# Variants of a minibinder against General stress protein 26

The target was General stress protein 26: MSDLEKKLTETIGKYKFGAFATVHDGQPSLRYMRVFNDGLTILLATHRDTHKVDELKANPKASLLLGLEGRIWPGEIVEVQGEVAISTDEELKSEVWKGYFEKWLDGPQDPDYVILKLAPTLILYTEKDGEQQTWRPS

The starting minibinder was: GLLEILVAPGMSVRTALQLAAAMEIADETGDDDRMVRLFALADQALTDPGKIPEFEALIAEIIADYEREQAQ

Here is the predicted structure of the unmutated complex.
């Protein structure tokens, strides 16, 4: 893993919430969501019976913006562009499970509980000093 | 709802920026009751502007409690 990839992994992991965008018929939709990461892969927990899941099935392209808000603002900013795969992997679901998810889901084994795996195709990184870097998969 | 939050029109800009901080605090401290209240009030504020003051008050309360704890 390159020095940039290590830095991005650490930076993304600082943020718990981000603005996540999906597309329907060319129209973007945006909402705040809880964010986890495994290296540069972004993980978002959701319910399969939602508009965002239907939109991603039709068009897997998505974007995530991290660092514009929260306790470390103004700080480092990360924009992730990529494609989403919808996962029902039980180990992933257990790893990212939070107690408050019980409001909408019946535990980490709920068949309606899915993980959105955002695989980056472009990461735009703005450091605290305003210096910008771009990452692309090899 | 459904593990996502939309910010209602009519919220102050300052409070909208503080929403992410409040959610991070509730998540970090394991305060599931406050997290559920944040999601519920966010949903209600989308269709009922009369809920915005209660939503903003919860955001401010979470941040104030956290700042008080850090000062001790």
């Amino acid at each position: 893993m390159s020095d940039l990839e290590k830095k991005l992994t650490e930076t993304i992991g600082k943020y718990k919430f981000g603005a996540f965008a999906t597309v329907h018929d060319g129209q973007p939709s945006l909402r705040y969501m809880r964010v986890f990461n495994d290296g540069l892969t972004i993980l978002l927990a959701t319910h399969r019976d939602t508009h965002k899941v239907d939109e991603l099935k039709a068009n897997p392209k998505a974007s995530l913006l991290l660092g514009l808000e929260g306790r470390i603002w103004p700080g480092e900013i990360v924009e992730v562009q990529g494609e989403v795969a919808i996962s029902t992997d039980e180990e992933l679901k257990s790893e990212v499970w939070k107690g408050y998810f019980e409001k909408w889901l019946d535990g980490p084994q709920d068949p309606d509980y899915v993980i959105l795996k955002l695989a980056p195709t472009l990461i735009l990184y703005t450091e605290k000093d305003g210096e910008q870097q771009t990452w692309r998969p090899s | 709802g459904l593990l996502e939050i939309l910010v209602a029109p009519g919220m102050s800009v300052r409070t909208a920026l503080q929403l992410a901080a409040a959610m991070e605090i509730a998540d970090e401290t394991g305060d599931d009751d406050r997290m559920v209240r944040l999601f519920a009030l966010a949903d209600q504020a989308l269709t009922d502007p009369g809920k915005i003051p209660e939503f903003e008050a919860l955001i401010a309360e979470i941040i104030a409690d956290y700042e008080r704890e850090q000062a001790q």

All structures and binding outcomes described here came from computation, and none was measured.

The first variant carried M23I in the binder's first helix, where methionine lay against target F17. The edit was predicted to be severely damaging, and the starting design remained the baseline. No reliable binding geometry emerged. Isoleucine branches close to the backbone and probably could not reach along the aromatic ring as the longer, flexible methionine did.

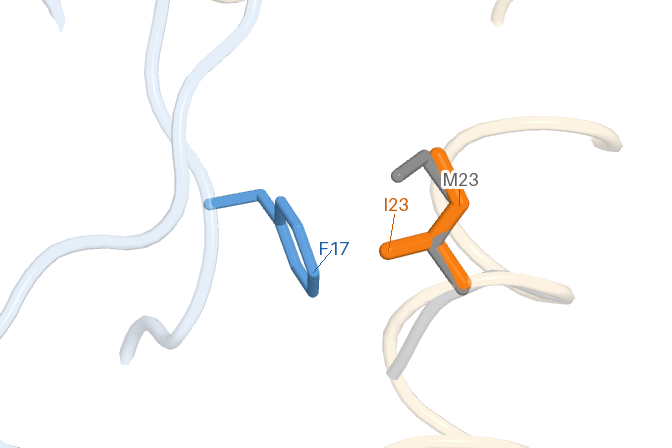
M23I is overlaid on the baseline pose near target F17, with the old side chain gray, the new one orange and target residues blue. The close-ups each come from a single predicted structure, whose polar contacts are dashed; the description keeps to bonds found in a majority of the models.

I25E in the first helix was combined with M35Y in the second. Binder I25 had touched target R71, and M35 had rested on target F17 and Y100. Predicted binding was far weaker, and the pair was dropped. The complex could not be modelled with confidence. A rigid tyrosine may have fitted poorly against the aromatic rings, although the glutamate could also have contributed.

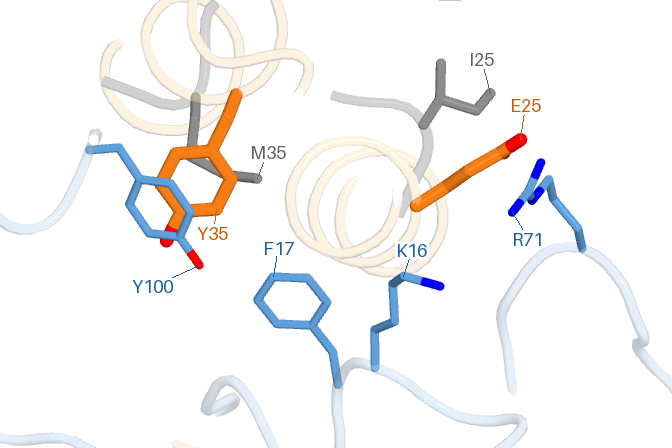
M35Y and I25E are overlaid on the baseline pose beside target K16, F17, R71 and Y100.

The next variant paired L2E with E24M. In the binder's N-terminal loop, L2 had touched target H47, T50 and W104, while E24 in the first helix had met target K16 and formed a salt bridge with R71. The edits were predicted to be tolerated, and the baseline stood. E2 kept the contact with target H47 and a backbone hydrogen bond to K52, and M24 lay against target K16 and E69. Binder A20 and A21 gained contacts with target L68 and E69, respectively, so new packing may have offset the losses.

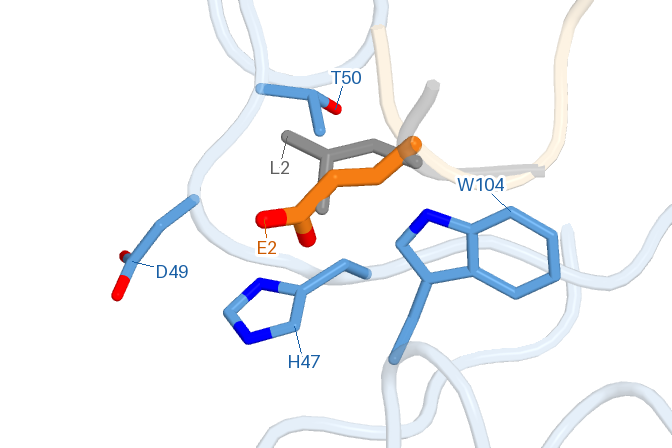
L2E is shown with target H47, D49, T50 and W104.

I5D and E24V were then tried together. The backbone of binder I5, in the loop, had been hydrogen-bonded to that of target Y32, and E24 had engaged target K16 and R71. Predicted affinity decreased sharply, and neither edit was kept. The binder's placement became uncertain. Aspartate may have been costly to strip of water beside the target strand, and valine is a poor helix former, but their effects were not separated.

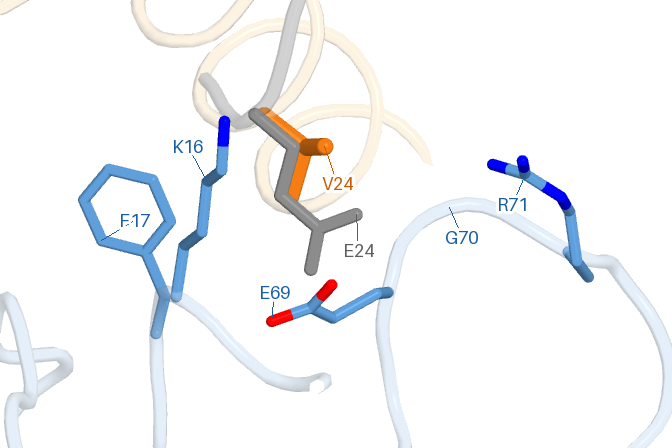
E24V is shown with target K16, F17, E69, G70 and R71.

L19E and D27L both altered the first helix. Binder L19 had no consistent partner, whereas D27 touched target K16, formed salt bridges with R34 and K98, and hydrogen-bonded to Y100. The modelled interaction got much weaker, leaving the baseline unchanged. No dependable complex was obtained. Leucine can form neither salt bridges nor side-chain hydrogen bonds, which offered a likely explanation, though the new charge at binder position 19 might also have mattered.

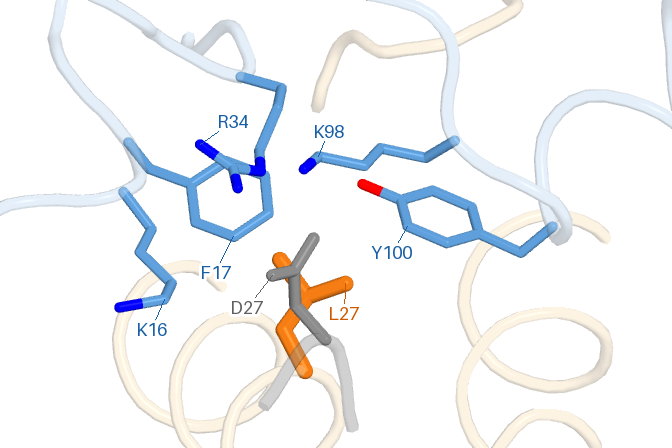
D27L is shown among target K16, F17, R34, K98 and Y100.

The single edit L2P replaced the loop leucine that lay against target H47, T50 and W104. Predicted affinity increased, and this variant became the baseline. Proline kept the same partners, along with the backbone hydrogen bond to target K52, so the contacts alone did not explain the gain. Its ring restricts backbone rotation and may have held the loop nearer its bound shape.

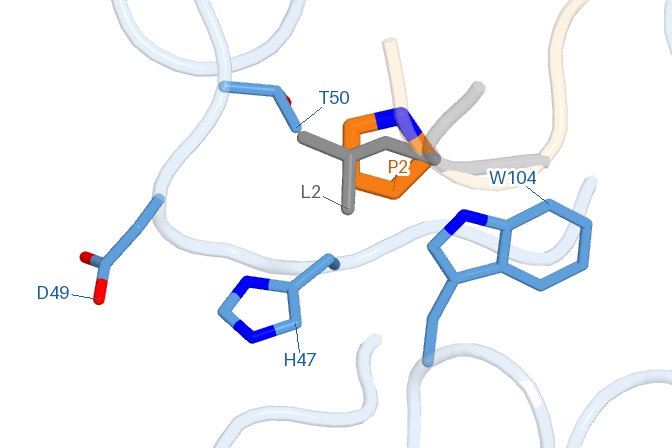
L2P is shown beside target H47, D49, T50 and W104.

A21Q and I25Y were made in the first helix, where A21 had touched target G70 and R71, and I25 had also touched R71. Predicted binding was about the same, and the edits were not adopted. Q21 reached target E69, Y25 found no lasting partner, and target R71 lost its salt bridge with binder E28 and its packing with binder Y66. These contacts with R71 therefore appeared to contribute little.

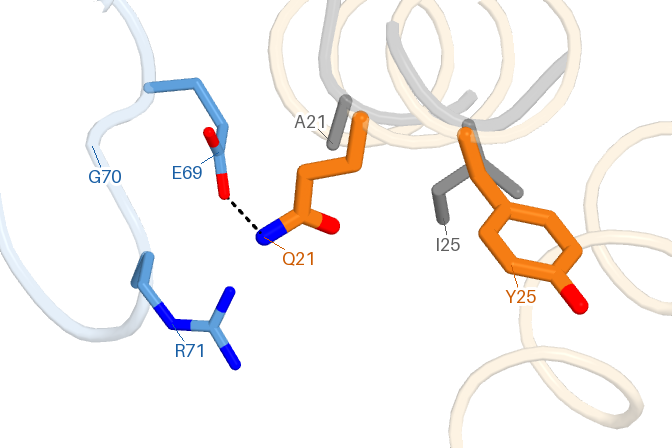
A21Q and I25Y are shown with target E69, G70 and R71.

Another variant combined D27A with F39N. Binder D27 had polar links to target R34, K98 and Y100 and also touched K16 and F17, while F39 in the second helix leaned on target Y100 and W104. The combination was predicted to be highly damaging and was set aside. It gave no trustworthy bound arrangement. Removing either the carboxylate or the aromatic ring could plausibly have accounted for the result.

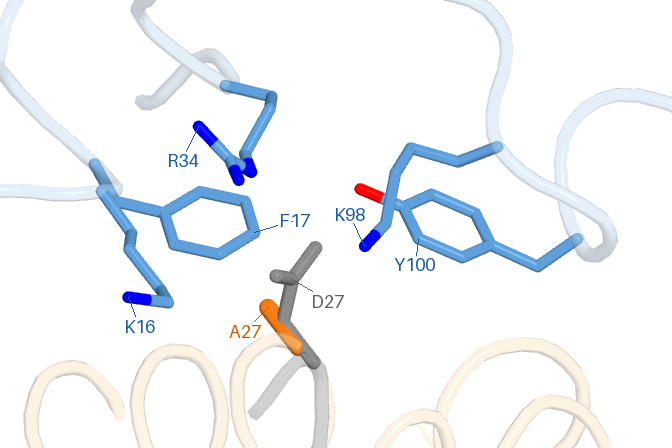
D27A is overlaid on the baseline pose among target K16, F17, R34, K98 and Y100.

I25Y was next paired with L17Q, also in the first helix. Binder L17 had contacted target E69, and I25 target R71. Predicted affinity was essentially unchanged, so the baseline was retained. Q17 made no persistent contact, Y25 only grazed target R71, and binder Y66 lost its hydrogen bond to that arginine. Neither original side chain seemed essential to the interface.

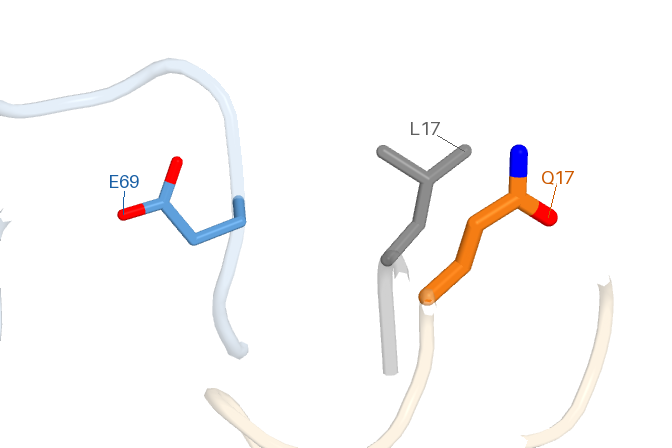
L17Q is shown near target E69.

D27K and E28Q changed adjacent acidic residues in the first helix. D27 had formed salt bridges with target R34 and K98, and E28 with target R71. Predicted affinity was far lower, and both edits were discarded. The binder could not be placed reliably. Lysine would have brought a positive charge to an already positive patch, making it the likelier cause, especially as the E28 salt bridge had been lost earlier without evident cost.

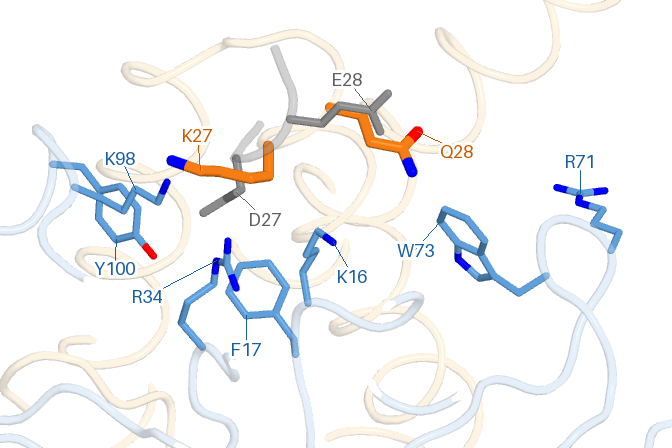
D27K and E28Q are shown with target residues including R34, R71, K98 and Y100.

P2W in the loop was tested with F39V in the second helix. Both old residues had contacted target W104, with P2 also meeting target H47 and T50, and F39 target Y100. The modelled interaction got far weaker, and the baseline stayed. No well-defined complex resulted. Tryptophan may have crowded the loop, or valine may have been too short to cover the target's aromatic surface.

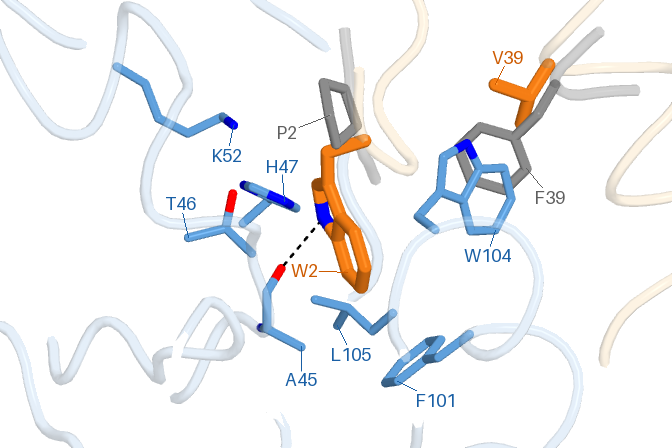
P2W and F39V are shown with target residues including H47, K52, F101 and W104.

P2K alone replaced the proline that sat against target H47, T50 and W104. Predicted binding was weaker, so proline was kept. Lysine touched the same residues and added a salt bridge to target D49 and a hydrogen bond to its backbone. However, the backbone hydrogen bond to target K52 disappeared, as did the contact of binder L3 with target A45. The new charge pair apparently did not repay the disturbance to the loop.

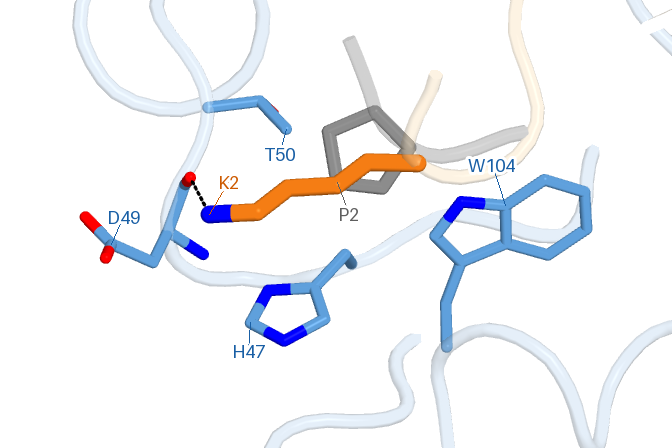
P2K is shown with target H47, D49, T50 and W104.

L6R in the loop was combined with E24S in the first helix. L6 had lain against target R31, and E24 against target K16. The pair was predicted to be advantageous and entered the baseline. R6 hydrogen-bonded to target S29 and the backbone of L30, despite the like charge of R31 nearby. S24 still touched target K16 and gained a hydrogen bond to E69, while binder L19 and A20 met target Y32 and L68, respectively. Binder L3 lost its contact with target A45, and Y66 its hydrogen bond to target R71. A small neutral residue near the acidic E69 may have let the helix settle closer, but neither edit was tested alone.

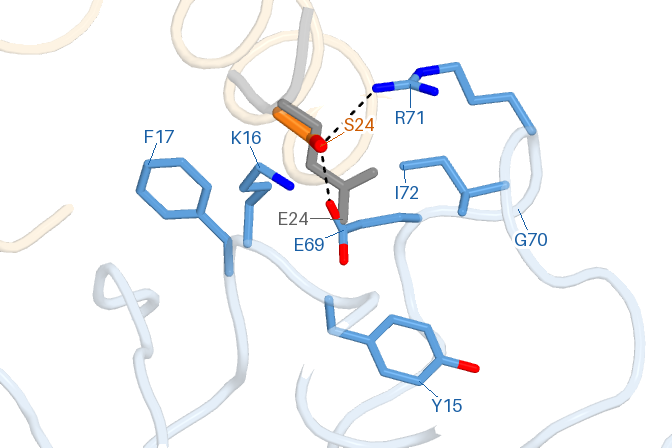
E24S is shown with target residues including K16, F17, E69 and R71.

L3Y and I25R followed. Loop residue L3 had nestled against target T46, F101 and W104, while binder I25 only brushed target R71. Predicted affinity decreased, and the edits were not carried forward. Y3 kept the leucine's partners and added target A45, H47 and L105, and R25 formed a salt bridge with target E69. These added contacts did not explain the decline, though tyrosine may have been too bulky or polar for its site.

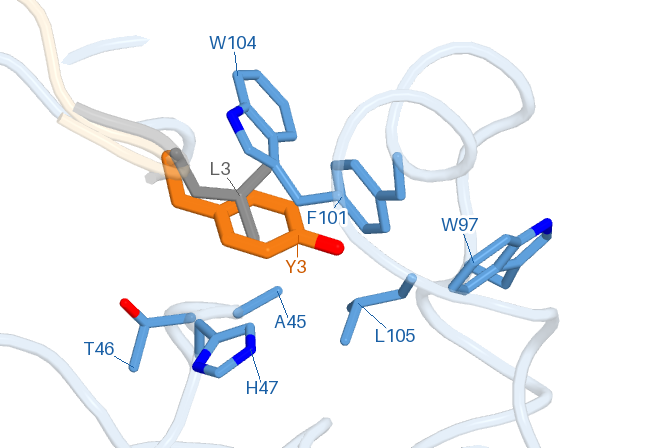
L3Y is shown among target A45, T46, H47, W97, F101, W104 and L105.

A21R and A40D replaced alanines in the first and second helices. A21 had touched target E69, and A40 had scarcely reached target K103. The modelled interaction got stronger, making this variant the baseline. D40 formed a salt bridge with target K103, and R21 lay against target E69 without forming one. Each edit placed a charge near its opposite, so either or both could have helped.

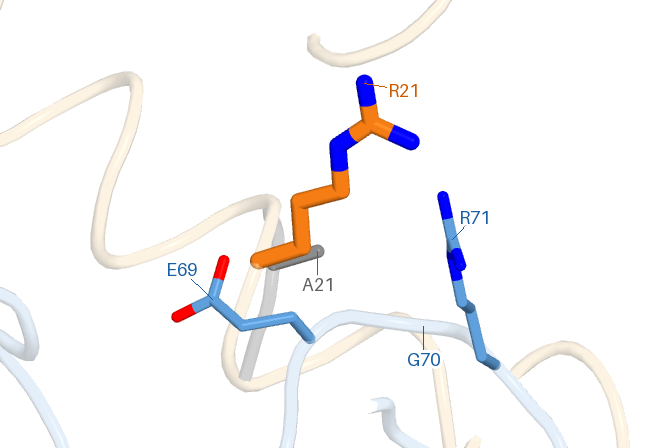
A21R is shown beside target E69, G70 and R71.

I5V and V7I altered loop residues next to target Y32, to which I5 had made a backbone hydrogen bond and against which V7 had rested. Predicted affinity was higher, and both edits were kept. V5 preserved the hydrogen bond and also packed against the tyrosine, while I7 maintained its contact. Shortening one branched side chain and lengthening the other probably improved the fit, although their shares were unresolved.

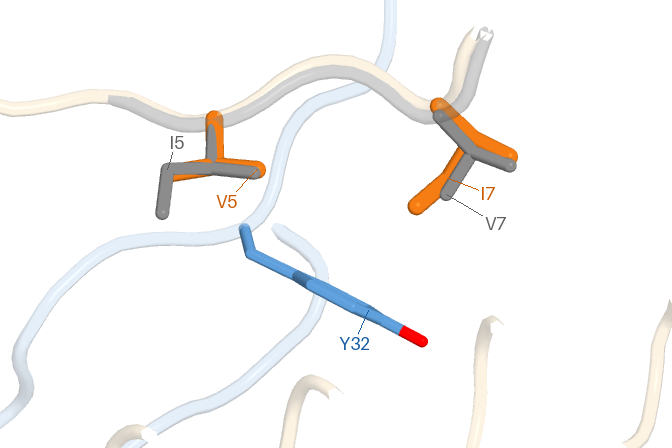
I5V and V7I are shown with target Y32.

The best design overall carried L2P, I5V, L6R, V7I, A21R, E24S and A40D, and its predicted binding was far stronger than that of the start, with a confidently modelled interface. Its sequence was: GPLEVRIAPGMSVRTALQLARAMSIADETGDDDRMVRLFDLADQALTDPGKIPEFEALIAEIIADYEREQAQ

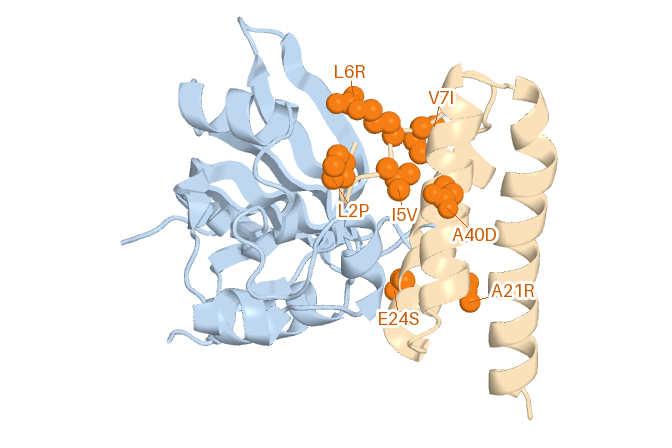
The final complex is shown with the target pale blue, the binder pale orange and side chains that differ from the start as orange spheres.

For this target, the predictions favored a closely fitted N-terminal binder loop. It had proline at position 2 against target H47, T50 and W104, leucine at 3 against target F101 and W104, and glutamate at 4, never varied, paired with target R31 and K52. Valine at 5 and isoleucine at 7 met target Y32. Arginine at 6 was accommodated, although its hydrogen bonds did not persist in the final complex.

On the binder's helices, the predictions favored methionines at 23 and 35 against target F17, phenylalanine at 39 against target Y100 and W104, and aspartate at 27 facing target R34, K98 and Y100. Around these, serine at 24 and arginine at 21 suited target E69, and aspartate at 40 suited target K103. Contacts with target R71 appeared dispensable.

Single edits argued against isoleucine at binder position 23 and lysine at 2. Paired edits argued, less decisively, against removing the aspartate at 27, shrinking the side chain at 39, placing aspartate at 5, or introducing large aromatics at 2, 3 or 35. The predictions favored side chains matched in shape and charge over those that merely touched more of the target.